User: The target is a Bacteroidota protein containing a 7TM-DISM receptor extracellular domain, and the binder is a 112-residue nanobody.

Target sequence: MAKLLLYTLILFSATVQAQSYDKWEIYQNRKEVSSFNNKKETSDERRVLLLNRFLEGPGFFVIEFQPAAEQAEWIRTIAFYDSTDKPIREYNNTLFLQIHNSEIAGIMEGRQKVRVYSWAVPKDPALAATVRVRRLLLCTLYTR

Starting nanobody: EVQLVESGGGLVQAGGSLRLSCVASGIDISKYLMAWYRQPPGNERDWVATIFKRHTNYADSVKGRFTVSRDNAKNTLYLQMNSLEPEDTATYYCWDSSTNIWGQGTLVTVSS

The two are predicted to dock like this:
């Protein structure tokens, strides 16, 4: 009895592989231009060059968030900020942001760089009032 | 050489349904963002739907009526169009993000 229960617990824990940290993927059309996770969170700025030929054509800028834990009770925002730390555009309640290249071109218009952040807050307003929001810098967007 | 060939267009009454197909050759559509666009008569080409990995997205005007899917074994992209309205009248195009290539289009006409 005890040996069978221990064997079962070992097998169960070996087959239940949860992602241990959050993962982010960023694409410009077909090209993955950045991929990272929280386990290797370094101070290095992730720079993404947006190519004009993609911005002028059909297609999409994509950010995918693959959370380590269930996100049902959280509202995740992905947001674009200018060089003076003022918001340009916010996308609320999303783990998969797909925006047309013309919209990204509008975000970048007249700007040398744009910082992309993400954060999450609890859906419960009472709990949300007790949480200090910390912005994660996903990347810095440049154009040419 | 990449080729995209749309089919399944035709004349349909309002409230009806059609299923469009886009057969691809020269690429593996399972690996890339694929999209449907449409061009209404006298207008610009508008986005309709995308599929990438397990994610599908739709223009607001078609949400709940249209469904994008793919059959990886047949290398074919589909657009199921239900509850069609006259405003859905357009030439429908398949688009491949990996090569930025369009198909030739298939005409859908929705009569009232």
């Amino acid at each position: 009895m005890a040996k069978l229960l221990l064997y079962t617990l070992i097998l169960f824990s070996a087959t239940v592989q949860a992602q241990s940290y959050d993962k982010w993927e960023i694409y410009q059309n077909r090209k993955e231009v950045s991929s990272f996770n929280n386990k290797k969170e370094t101070s290095d700025e992730r720079r993404v060059l947006l190519l004009n030929r993609f911005l002028e054509g059909p297609g999409f800028f994509v950010i995918e968030f693959q959370p380590a834990a269930e996100q049902a009770e959280w509202i995740r925002t992905i947001a674009f900020y200018d060089s003076t730390d003022k918001p340009i555009r916010e996308y609320n309640n999303t783990l998969f942001l797909q925006i047309h290249n013309s919209e990204i071109a509008g975000i970048m218009e007249g700007r040398q760089k744009v910082r992309v952040y993400s954060w999450a807050v609890p859906k419960d307003p009472a709990l949300a009032a007790t949480v200090r929001v910390r912005r994660l810098l996903l990347c810095t967007l440049y154009t040419r | 050489e990449v080729q995209l060939v749309e089919s399944g267009g035709g004349l349909v009454q309002a409230g009806g349904s059609l299923r469009l197909s886009c057969v691809a050759s020269g690429i593996d559509i399972s690996k890339y963002l694929m999209a449907w666009y449409r061009q209404p008569p006298g207008n610009e080409r508008d986005w309709v739907a995308t599929i990438f990995k397990r994610h599908t997205n739709y223009a607001d005007s078609v949400k709940g009526r249209f469904t994008v899917s793919r059959d990886n074994a047949k290398n074919t992209l589909y657009l199921q169009m239900n509850s069609l309205e006259p405003e859905d009248t357009a030439t429908y195009y398949c688009w491949d993000s990996s090569t930025n290539i369009w198909g030739q289009g298939t005409l859908v006409t929705v009569s009232s």

What is the site like?

Model: Target strands supply aromatic Y27, F60 and F96, acidic E25 and E64, and V62, Q66, Q98 and H100. Loops add N29, R30, P58 and G59. Numbering is sequential along each chain, with no antibody scheme. All structures and binding changes here are computed predictions, not observations.

User: In the binder's CDR2, H55 hydrogen-bonds to target E64 and rests against F96. Does H55E leave the predicted affinity intact?

Model: No, it drops sharply, and the variant has no reliable pose. Glutamate probably repels target E64 while removing a ring from F96. The starting design remains the incumbent, the best so far.

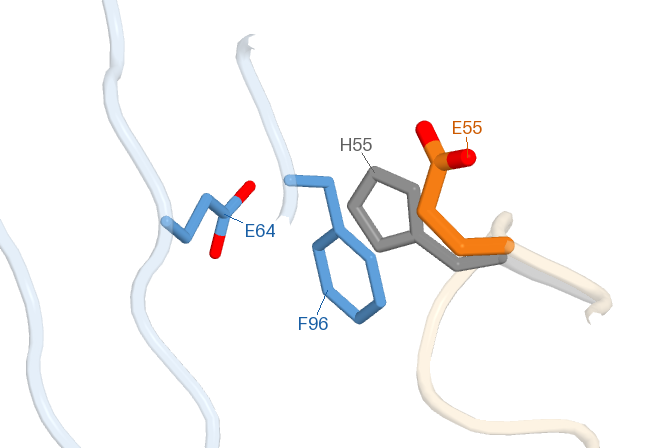
H55E near target E64 and F96, with the old side chain gray, the new one orange and target residues blue. The close-ups each come from a single predicted structure, whose polar contacts are dashed; the text goes by what most predictions agree on, which may be fewer bonds.

User: Binder N57, also in CDR2, lies against target Q98 and hydrogen-bonds to it. Weaker or stronger with N57F?

Model: Weaker, in the prediction, so the edit is dropped. The placement becomes uncertain, perhaps because a rigid phenyl ring is too bulky here.

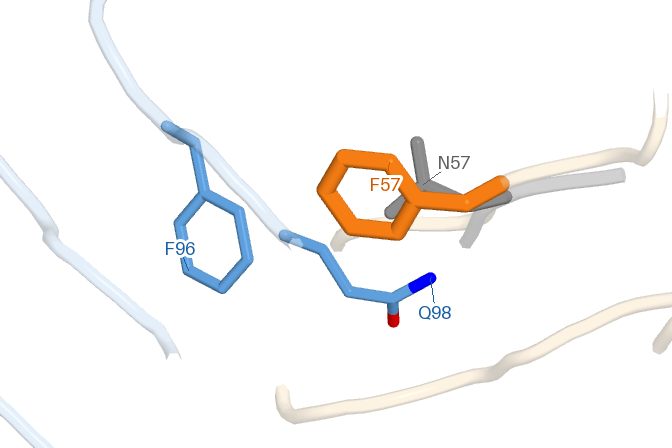
N57F with target F96 and Q98.

User: Binder T50 in CDR2 touches target F60 and hydrogen-bonds to Q98, while S98 in CDR3 touches target R30 and bonds to it through the backbone. Does T50P with S98E weaken or strengthen binding?

Model: The pair strengthens predicted binding, and this variant becomes the incumbent. Binder P50 still touches target F60 and Q98, without the hydrogen bond, and binder E98 forms a salt bridge with R30. Binder A35 and W47 gain contact with target F60 and H100, respectively. Binder N57 shifts its hold to the backbone of target Q98, and H55 loses its bond to E64. Both charge pairing and nonpolar packing could help, so neither edit gets sole credit.

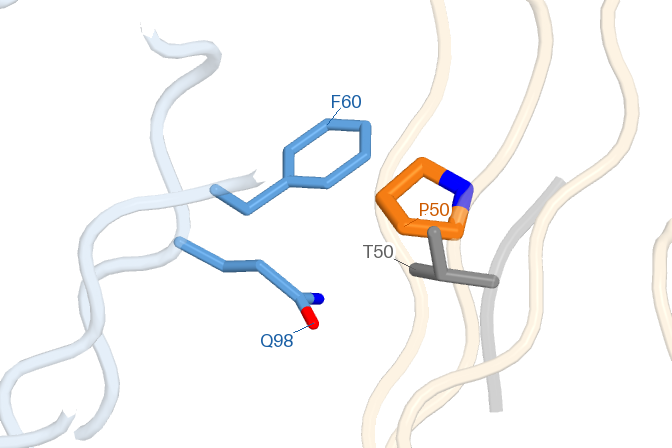
T50P with target F60 and Q98.

User: Binder P50 now sits against target F60 and Q98, and its neighbour I51 only grazes Q98. How does P50S with I51T alter recognition?

Model: Predicted recognition worsens greatly, with no dependable pose, and the incumbent stays. Serine may cover target F60 poorly, or threonine may weaken the nanobody's core, where this isoleucine usually points.

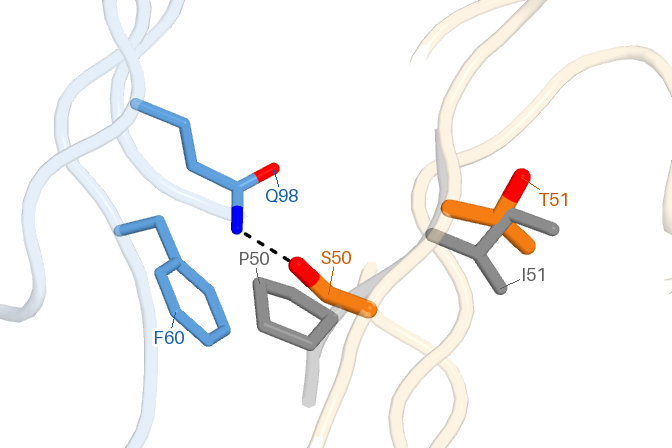
P50S and I51T with target F60 and Q98.

User: In the binder's CDR3, W95 covers target P58, G59 and F60, and S97 brushes N29 and R30. Does affinity survive W95F with S97W?

Model: No, predicted affinity falls steeply, and both edits are discarded. No clear pose emerges. The smaller ring may leave a gap over the target loop, or the new tryptophan may crowd it.

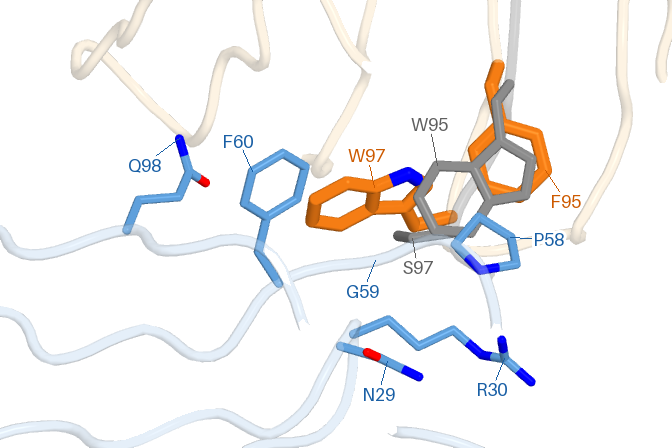
W95F and S97W near target N29, R30, P58, G59 and F60.

User: In the incumbent, binder H55 rests on target F96. Weaker or stronger with H55F?

Model: Neither; predicted binding is about the same, so histidine stays. Phenylalanine keeps the contact, although binder K53 loses its hydrogen bond to target Y27. A neutral ring seems sufficient here.

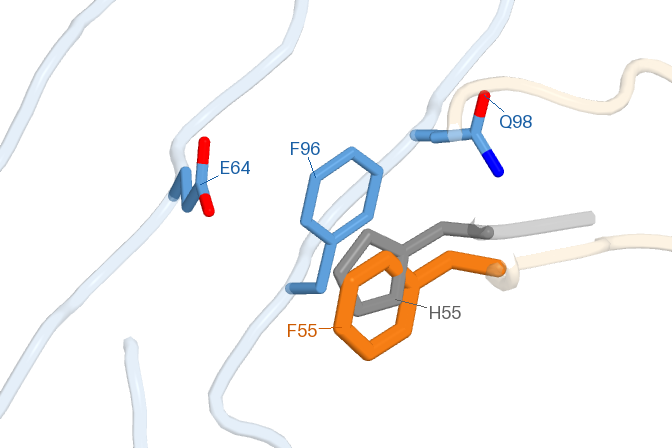
H55F with target E64, F96 and Q98.

User: Binder L33 in CDR1 touches target F60 and Q98, and F52 in CDR2 nestles against Y27, V62 and F96. Does L33V with F52P weaken or strengthen binding?

Model: It greatly weakens predicted binding, and neither edit is kept. The pose is unresolved. Both edits remove nonpolar bulk from the target's hydrophobic face, and proline may also distort CDR2, but their effects cannot be separated.

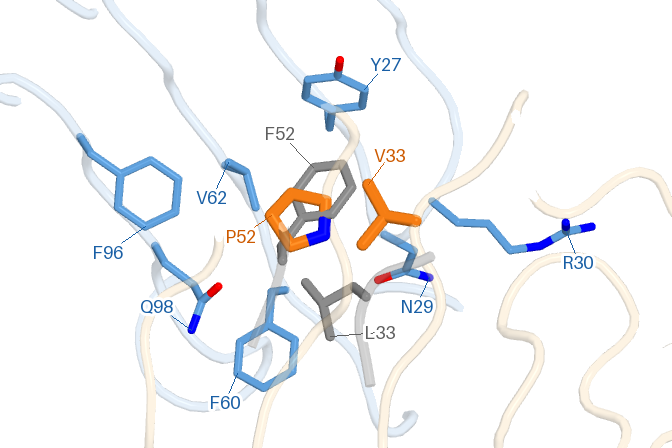
L33V and F52P near target Y27, F60, V62, F96 and Q98.

User: Binder N100 in CDR3 hardly reaches target P58. How does N100R alter recognition?

Model: Predicted recognition is essentially unchanged, so the incumbent stands. The arginine lands near target R30, another positive charge, with no evident penalty. This peripheral position may leave it room to move.

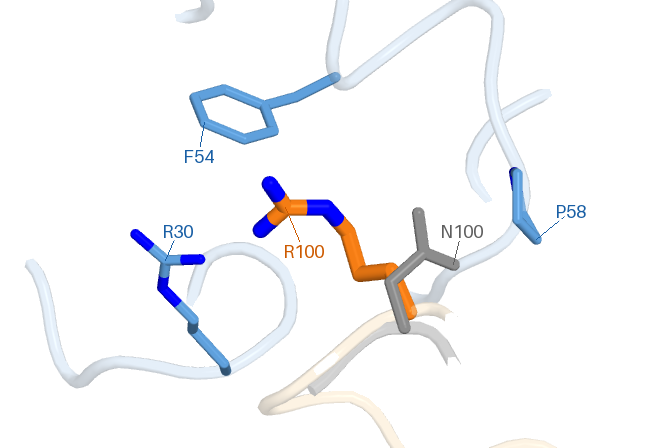
N100R with target R30, F54 and P58.

User: Binder A35 in CDR1 touches target F60, and F52 meets Y27, V62 and F96. Is affinity intact after A35G with F52H?

Model: No, a large loss is predicted, and the pair is set aside. Without a trustworthy pose, the cause is unclear. Glycine removes a methyl group beside target F60, and histidine brings polarity to a hydrophobic patch; either could be responsible.

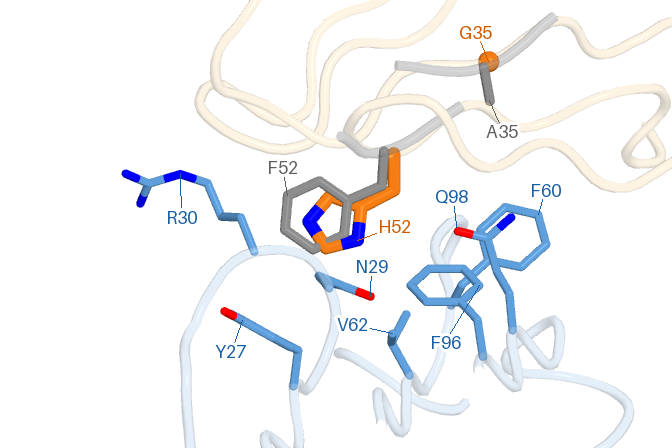
A35G and F52H near target Y27, F60, V62 and F96.

User: Binder T56 in CDR2 only skims target Q98. Weaker or stronger with T56L?

Model: Weaker, by prediction, so threonine stays. Leucine adds no real contact. Binder H55 regains its hydrogen bond to target E64, but binder F52 comes away from F96, suggesting a loop shift that costs more than it gains.

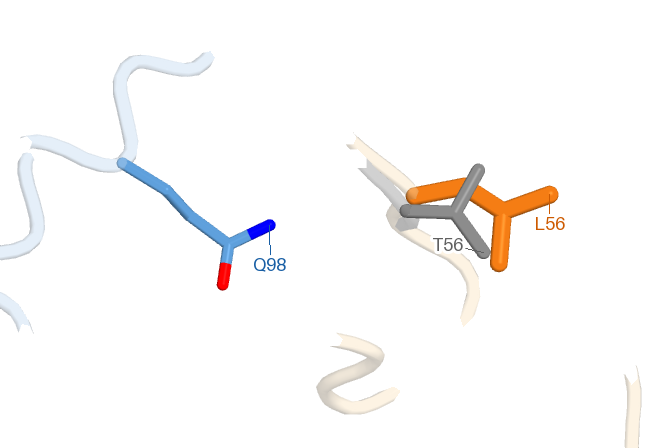
T56L with target Q98.

User: Back at binder H55, which lies on target F96, does H55Y weaken or strengthen binding?

Model: Neither; predicted binding is steady, and the incumbent is retained. Tyrosine also rests on target F96. With histidine and phenylalanine performing alike, the ring probably matters more than its polar groups.

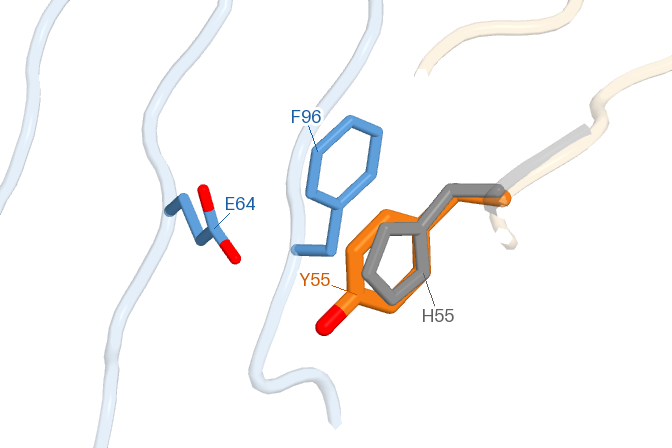
H55Y with target E64 and F96.

User: Binder W95 spans target P58, G59 and F60. How does W95L alter recognition?

Model: Recognition is predicted to be far worse, so tryptophan stays. Leucine reaches only target P58. Binder A35 leaves target F60, and binder E98 loses its salt bridge to R30. Binder D96 pairs with that arginine instead, and N100 settles on target P58, but these gains apparently cannot replace the broad indole ring.

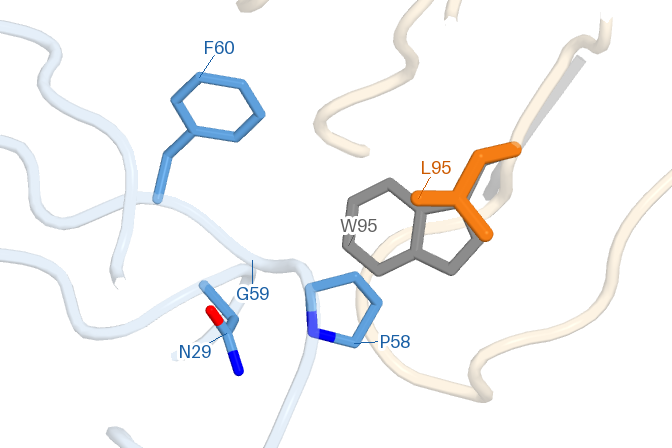
W95L with target N29, P58, G59 and F60.

User: Binder S97 sits lightly against target N29 and R30. Does S97R preserve affinity?

Model: No, predicted affinity drops heavily, and the edit is rejected. No convincing pose remains. Arginine may be too large here, and its charge could repel target R30.

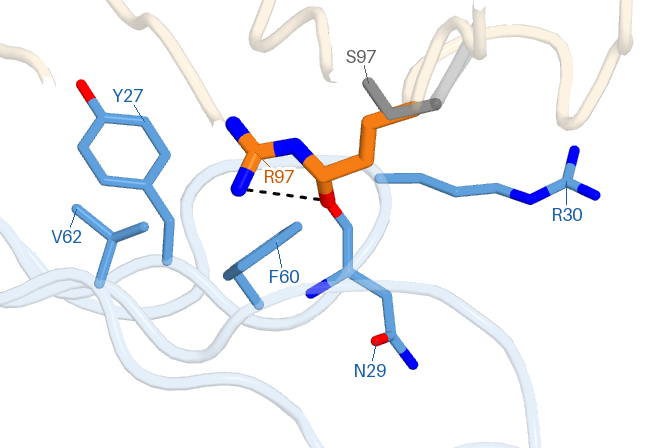
S97R near target Y27, N29 and R30.

User: Binder L33 leans on target F60 and Q98. Weaker or stronger with L33F?

Model: Much weaker in the model, so leucine remains. The ring touches target Y27, N29, R30 and V62 but abandons F60 and Q98. It probably cannot fit the leucine's space, and the new contacts do not compensate.

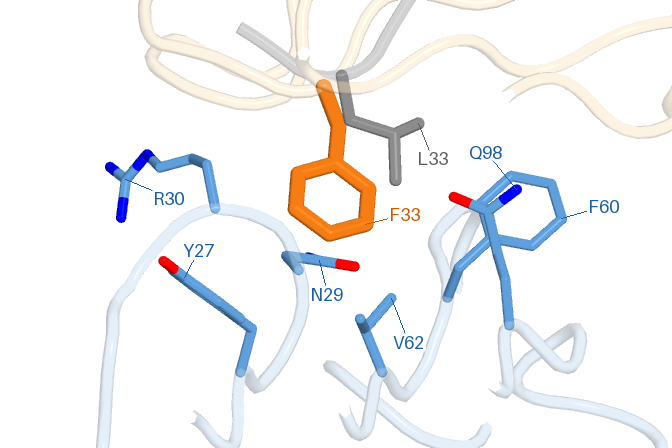
L33F with target Y27, N29, R30, F60, V62 and Q98.

User: Again at binder S97, with its faint contact to target N29 and R30, does S97P weaken or strengthen binding?

Model: It weakens predicted binding, though less than arginine does, and serine stays. Proline presses against target R30, so the contacts do not explain the loss. It may restrict the CDR3 backbone unfavorably.

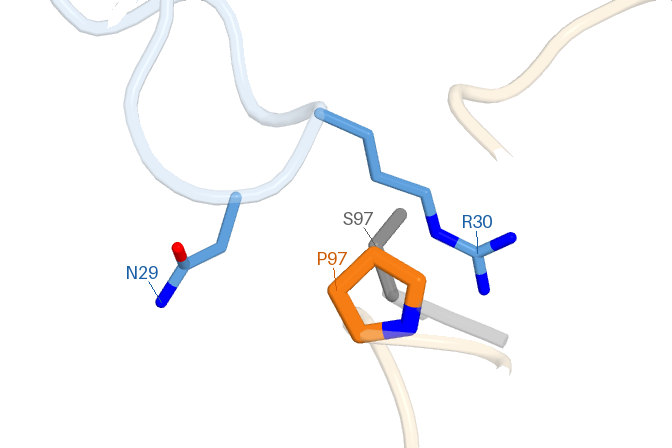
S97P with target N29 and R30.

User: Binder N57 now hydrogen-bonds to the backbone of target Q98. How does N57I alter recognition?

Model: Predicted recognition improves, making this variant the incumbent. Isoleucine trades the hydrogen bond for packing against target Q98. Binder K53 gains contact with target F96, while binder A35 parts from target F60 and P50 from target Q98. A compact nonpolar side chain may fit where phenylalanine does not, although N57F was made on the starting design.

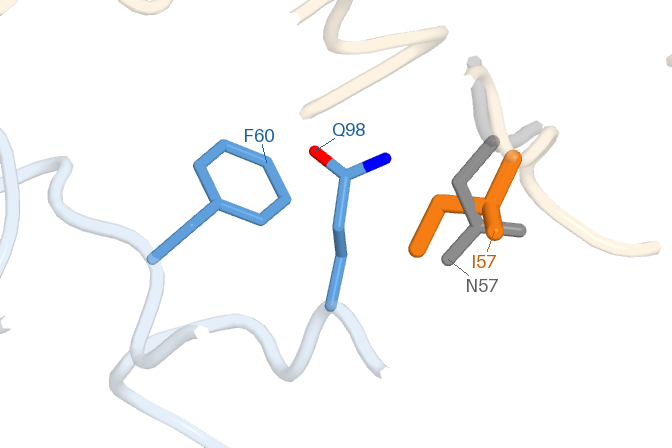
N57I with target F60 and Q98.

User: Which design is best overall?

Model: The one carrying T50P, S98E and N57I. It is predicted to bind far better than the start, with a confidently modelled interface.

Final nanobody: EVQLVESGGGLVQAGGSLRLSCVASGIDISKYLMAWYRQPPGNERDWVAPIFKRHTIYADSVKGRFTVSRDNAKNTLYLQMNSLEPEDTATYYCWDSETNIWGQGTLVTVSS

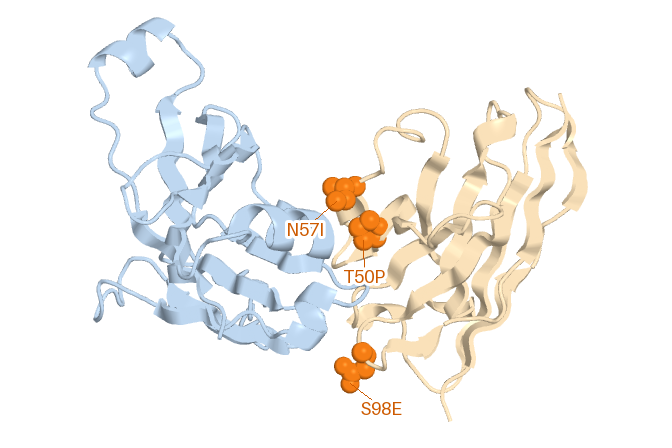
The final complex, with the target pale blue, the binder pale orange and side chains that differ from the start as orange spheres.

User: What does this target want from a binder?

Model: The predictions favor close nonpolar packing flanked by complementary charges. Binder L33, P50 and framework Y37 and W47 gather around target F60, while W95 and framework W102 cover the target's P58 loop. Tryptophan at binder 95 and leucine at 33 each outperform a single replacement by a wide margin. Binder F52 fills the patch of target Y27, V62 and F96, though it is only tested in paired edits.

Binder position 55 suits a ring against target F96, and 57 suits isoleucine against target Q98. Binder K53, never edited, pairs with target E25 and E64. Binder E98 pairs with target R30, with its benefit shown only alongside P50.

The predictions argue against an acid at binder 55, an aromatic ring at 33 or 57, leucine at 56 or 95, and arginine or proline at 97, where the small serine fares best.